Biochemist: A loop tryptophan stands out at this site on the target, a DUF1905 domain-containing protein from the Microgenomates group.

The target sequence is: MQKTFTFSEQIFIYPGKAAWHFVTVPTKIASEIDYYFEHAKRGWGSLRVSVLVGRTTWETSIFPNKKTKTYLLPLKAAVRTTENLVAGENCTIALTLADN

The starting minibinder is: MKLEFDESKITPENIKEGKNYATKLVEEAEKELKKKGLLNEDDDAAEEFIMSKIMPKQQFDALEKGEDVEETLKIIKNGLKELQETVEKLLKQ

In silico complex, binder last:
Amino acid sequence: MQKTFTFSEQIFIYPGKAAWHFVTVPTKIASEIDYYFEHAKRGWGSLRVSVLVGRTTWETSIFPNKKTKTYLLPLKAAVRTTENLVAGENCTIALTLADN
Amino acid sequence: MKLEFDESKITPENIKEGKNYATKLVEEAEKELKKKGLLNEDDDAAEEFIMSKIMPKQQFDALEKGEDVEETLKIIKNGLKELQETVEKLLKQ
């Protein structure tokens, strides 16, 4: 089974030394992901995803935030450079999950 | 250094001790990985490691509140086992 979710969210920097960048997968989409893909979760409750931003596709994991009922989606430095992604700006994300 | 996760340290009877144990594992691993320059943010394994600094707090907080104890313990043990595997991958690079 394969599902694609599209949303726009603000890029933010997680407090810390590495200045890692994220977007939040909003609650409505997060609940749909949980409904369809709970059994595919690994480690701390993460899920493998394919991400499209602009013209760039890459693979990564999303990580649950139980308190806010969202997911954190990290944005790799190489992707940010290629797509000119900057913290504080909105980013349109197509997130694809597969049940394998 | 070889990171070894002892599953017996994570029990419902000794939650605070389990939390301290997990925190020390992550801190010791982070020191070694930073010393060797292995925490590159474009590396998937480094990404997974960084999340192991963030994710345990949520799970131990839930465990301390008594929320879904059996499921929460399972997530913590799986997360720490995966942490061990992730650190081993990074150290082999």

Structural biologist: That is the target's Trp44, which meets binder helices 2 and 3. Helix 2 also crosses the target's strands, and the loop before it reaches target Ala77. All structures and outcomes here are computed, and none is confirmed by experiment. Each mutant is built on and compared with the reference, the best design so far.

Biochemist: Is S52W+I54Y bad news for binding?

Structural biologist: Yes, predicted binding falls. In helix 2, Ser52 hydrogen-bonds to target Trp44, whereas the bulky tryptophan only grazes it. Tyr54 lies against target Tyr14, as isoleucine does. The lost bond is a plausible cause, but neither substitution is isolated.

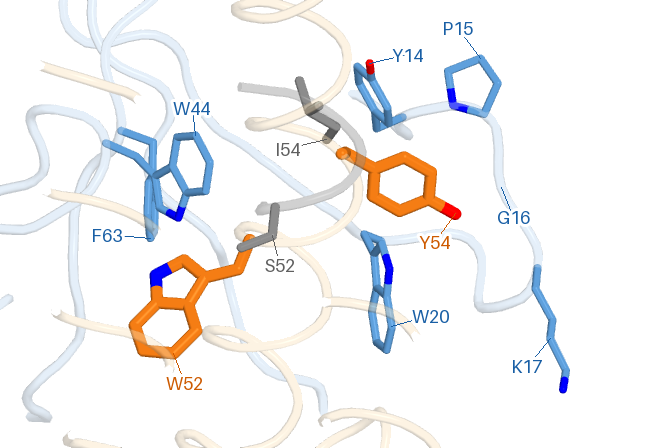
S52W+I54Y near target Tyr14 and Trp44, with old side chains gray, new ones orange and target residues blue. In every panel, a dashed line is a polar contact in that particular model; the discussion ignores those that don't recur across predictions.

Biochemist: What does K34A+M55L do to affinity?

Structural biologist: It reduces predicted affinity. Ala34, in helix 1, removes a positive charge near target Lys17. Leu55, in helix 2, keeps methionine's contacts with target Trp44, Phe63 and Pro64, so the contacts don't explain the decline.

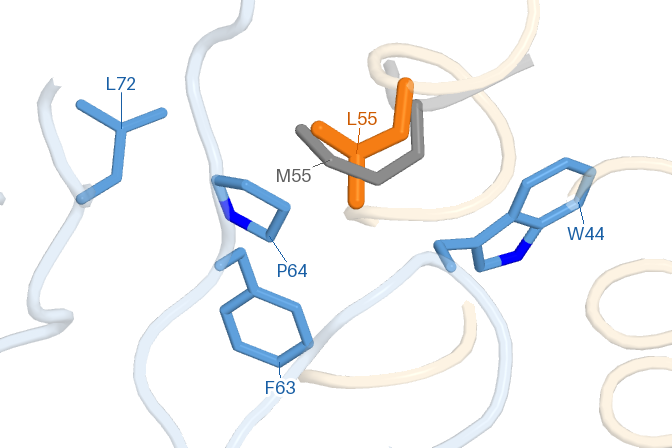
M55L with target Trp44, Phe63 and Pro64.

Biochemist: Is K34R+Q58M a better binder than the reference?

Structural biologist: No, it is modelled as poorer. Gln58, in helix 2, hydrogen-bonds to the target backbone at Pro64 and Lys66. Methionine still touches target Asn65 but lacks the amide for those bonds, which may explain the loss. Binder Arg34 makes no lasting contact.

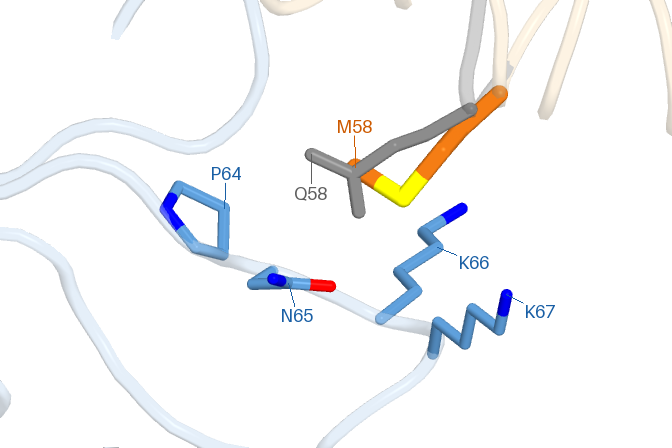
Q58M with target Pro64, Asn65 and Lys66.

Biochemist: Is the target held less tightly after E41D?

Structural biologist: Yes, less tightly in the prediction. This binder loop residue keeps its salt bridge to target Arg80 and its packing against Trp20 and Ala77. Aspartate is shorter, though, and the hydrogen bond to Ala77's backbone disappears, suggesting that reach matters.

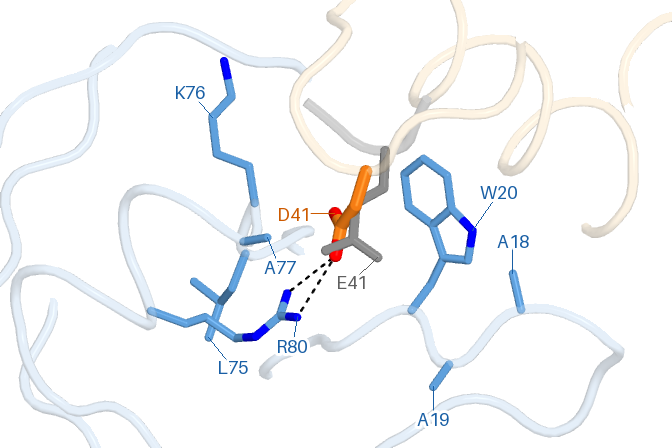
E41D with target Trp20, Ala77 and Arg80.

Biochemist: Is binding preserved with P56L+Q84K?

Structural biologist: It is predicted to improve, and this mutant becomes the reference. Leu56 rests against target Trp44, as proline does, and binder Gln59 now joins it. Leucine probably suits helix 2 better, since proline cannot donate a backbone hydrogen bond. Position 84, in helix 3, has no stable contact before or after, but its contribution can't be excluded.

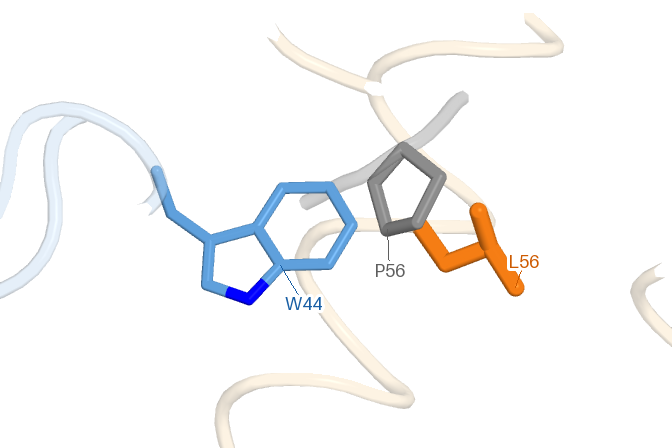
P56L with target Trp44.

Biochemist: Is K34E likely to reinforce the interaction?

Structural biologist: No, it is expected to stay much the same, so the reference stands. Binder Lys34 has no lasting target contact, and glutamate only brushes target Lys17 despite their opposite charges.

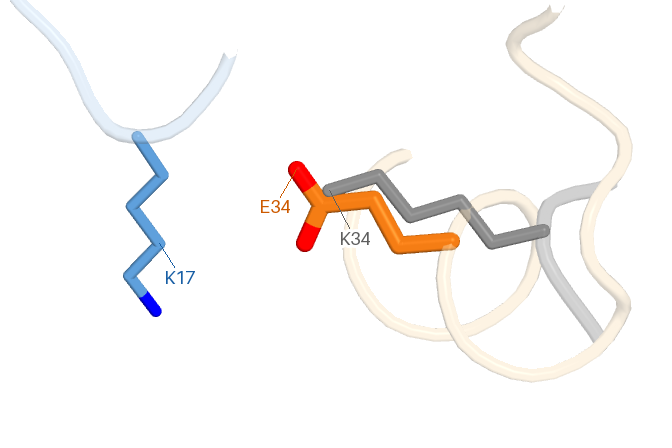
K34E with target Lys17.

Biochemist: Does M51Y spell trouble for binding?

Structural biologist: Yes, a large predicted loss. Met51, in helix 2, nestles against Phe22, Phe63 and Leu72 on the target's strands. Tyrosine gains a hydrogen bond to the backbone of target Pro64 but leaves Phe22. A rigid ring may fit this hydrophobic patch less well than a flexible chain.

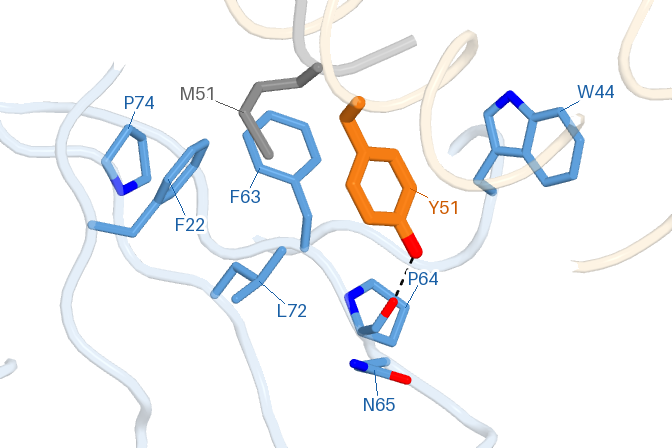
M51Y with target Phe22, Phe63, Pro64 and Leu72.

Biochemist: How does N40T+E82H affect affinity?

Structural biologist: Computed affinity hardly moves, and neither substitution is kept. In the binder loop, Thr40 gives up asparagine's faint contact with target Trp20. In helix 3, His82 settles against target Gly43, which glutamate only skims.

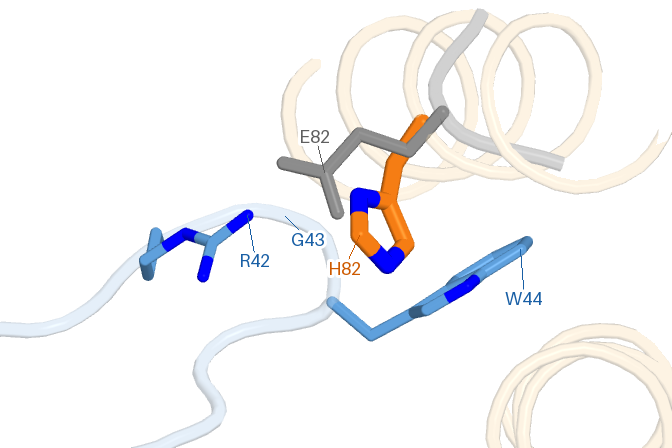
E82H with target Arg42, Gly43 and Trp44.

Biochemist: Does K34Q+G79F bind better than the reference?

Structural biologist: No, it is predicted to bind far worse. Binder Gln34 merely grazes target Ala18. Phe79, in helix 3, presses on target Trp44, which glycine scarcely reaches, while binder Ser52 loses its hydrogen bond and packing there. The added ring may crowd that arrangement.

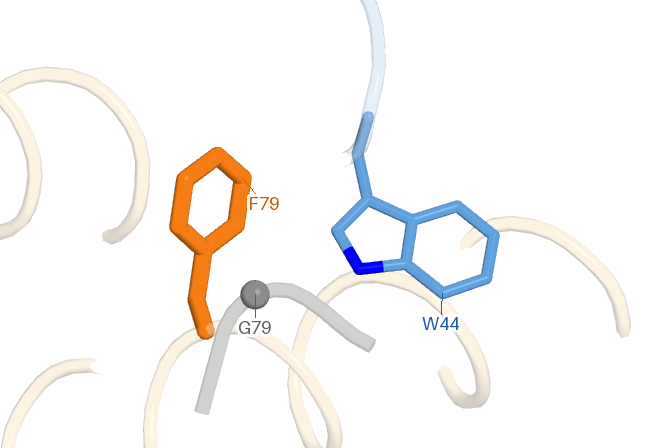
G79F with target Trp44.

Biochemist: Does I76E loosen the hold on the target?

Structural biologist: No, the modelled hold is about equally tight, and the reference stays. Both side chains at this helix 3 position only skim target Trp44, which may be why a charge is tolerated.

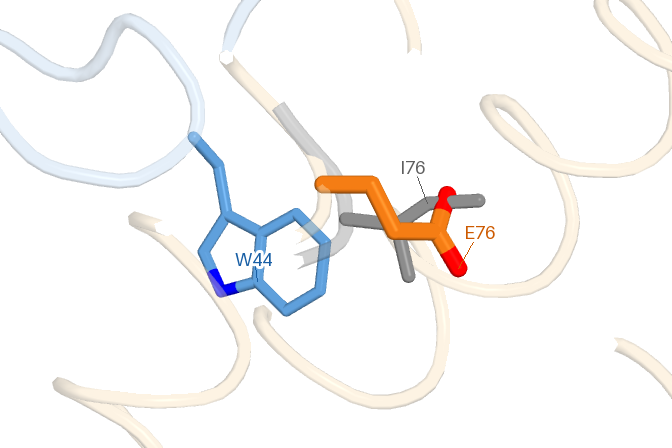
I76E with target Trp44.

Biochemist: Does A46K+M51F preserve binding?

Structural biologist: No, predicted binding drops sharply. In helix 2, Lys46 loses alanine's light touch on target Trp20. Phe51 keeps methionine's partners and adds target Pro74, but binder Glu41 loses target Trp20, Ala77 and Arg80. Extra bulk may unseat the binder loop, though either substitution could be responsible.

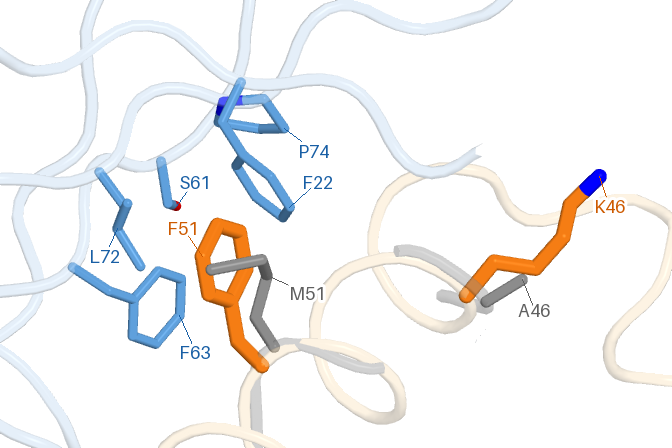
A46K+M51F with target Phe22, Phe63, Leu72 and Pro74.

Biochemist: Is Q59Y likely to strengthen the interaction?

Structural biologist: Yes, it is predicted to, and this becomes the reference. Gln59, in helix 2, simply lies against target Trp44. Tyrosine keeps that contact, hydrogen-bonds to Trp44's backbone and packs against target Lys66. A ring tipped with a hydroxyl seems to suit these loops by offering both surface and a polar partner.

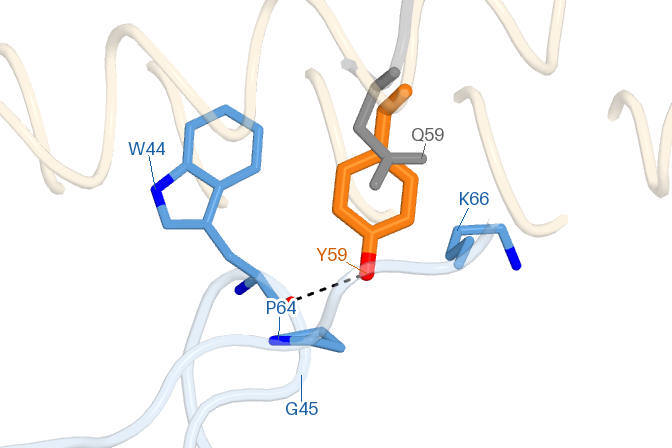
Q59Y with target Trp44 and Lys66.

Biochemist: Is Q58G+G79D bad for binding?

Structural biologist: Yes, very bad in the prediction. Binder Gly58 loses all of glutamine's contacts with target Pro64, Asn65 and Lys66. Binder Asp79 gains packing against target Trp44 and a salt bridge to Lys66, yet the binder shifts and its Asp42 loses hydrogen bonds to the target backbone. Either substitution could drive that movement.

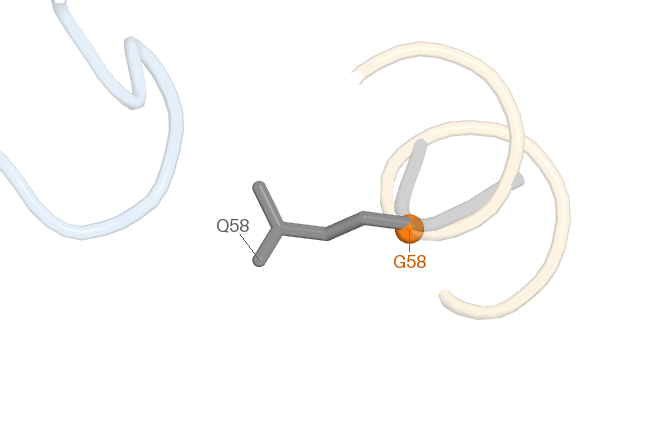
Q58G, with the old binder laid onto the new pose and no target residue near enough to draw.

Biochemist: What happens to affinity with M51W+L56K?

Structural biologist: Computed affinity falls steeply. Binder Trp51 adds target Pro74 to methionine's contacts, and binder Lys56 meets target Trp44, as leucine does. Meanwhile, binder Asp42 stops packing against target Ala77 and Ala78. A ring at 51 may again disturb the loop, although the lysine could share the blame.

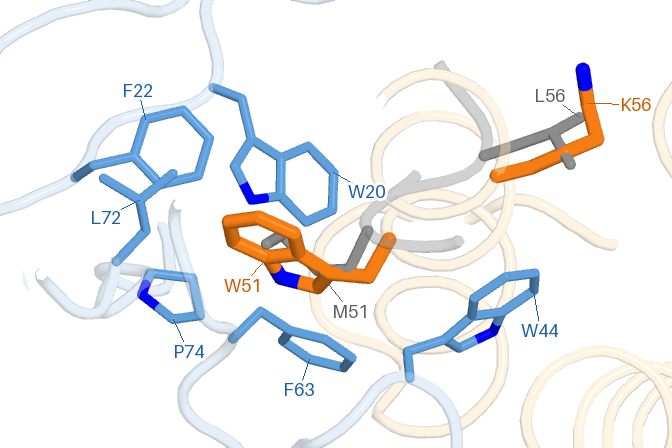
M51W+L56K with target Phe22, Trp44, Phe63 and Pro74.

Biochemist: Is L56Y a better binder than the reference?

Structural biologist: No, they are predicted to be on par, so leucine stays. Both side chains lie against target Trp44, and the aromatic ring brings no evident advantage.

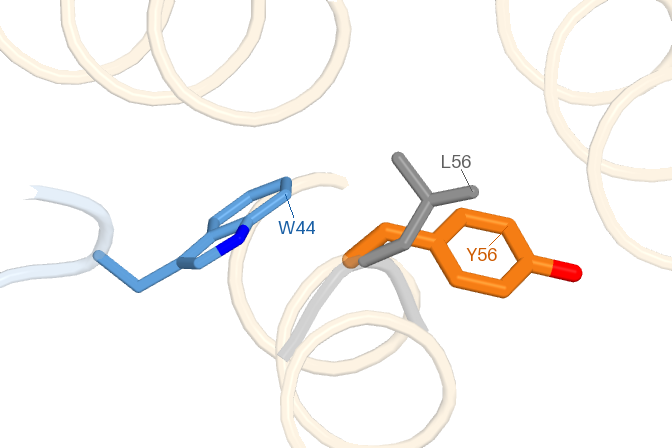
L56Y with target Trp44.

Biochemist: Is the target bound less tightly after D42N+Y59Q?

Structural biologist: Yes, modelled binding is weaker. In the binder loop, Asn42 keeps aspartate's hydrogen bonds to the backbone of target Ala77 and Ala78 but stops packing against Ala77. Binder Gln59 gives up tyrosine's bond to target Trp44 and contact with Lys66, and neighbouring Gln58 loses its bonds to the target backbone. Undoing Q59Y probably explains at least part of the decline.

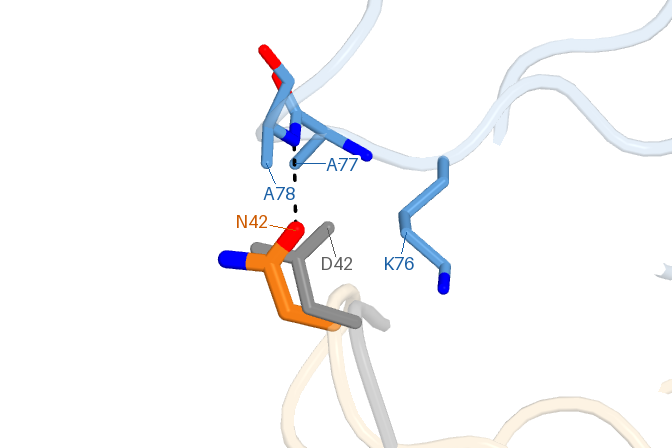
D42N with target Lys76, Ala77 and Ala78.

Biochemist: Is binding maintained with S52P?

Structural biologist: No, it is predicted to weaken. Proline touches target Trp44 but lacks serine's hydrogen bond and may distort helix 2. The binder repositions, and its Glu41 parts from target Trp20, Ala77 and Arg80.

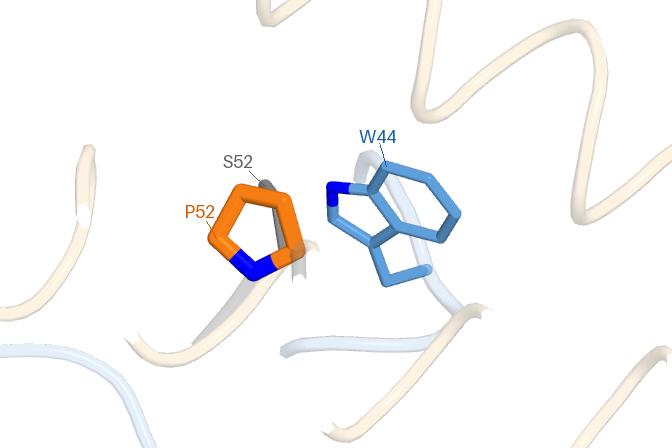
S52P with target Trp44.

Biochemist: Which design comes out best overall?

Structural biologist: P56L+Q59Y+Q84K, which has a confidently modelled interface and is predicted to bind far better than the start.

Its sequence is: MKLEFDESKITPENIKEGKNYATKLVEEAEKELKKKGLLNEDDDAAEEFIMSKIMLKQYFDALEKGEDVEETLKIIKNGLKELKETVEKLLKQ

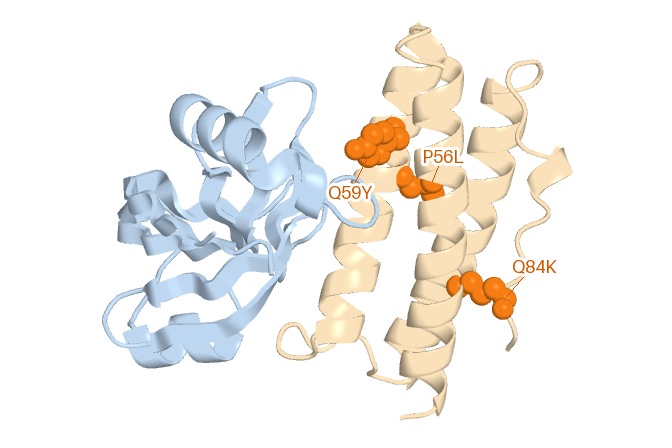
The final complex, with the target pale blue, the binder pale orange and the side chains changed by P56L+Q59Y+Q84K as orange spheres.

Biochemist: So what does this target want from a binder?

Structural biologist: The predictions favor surrounding target Trp44 with a small hydrogen-bonding serine at binder position 52, leucine or tyrosine at 56, and tyrosine at 59, the only gain traced to a single substitution. Against the hydrophobic patch around target Phe63, they favor keeping flexible methionines at binder positions 51 and 55. Polar anchors complete the interface: binder Gln58 and Asp42 bond to the target backbone, while binder Glu41 pairs with target Arg80. Binder Asp44 and Glu47 pair with target Lys76, though no mutant tests them.

The predictions argue against aromatic rings at binder position 51, proline at 52 and a shorter acid at 41. Less certainly, because those substitutions come in pairs, they also disfavor bulk at 52, replacing Gly79 and removing the amide at 58.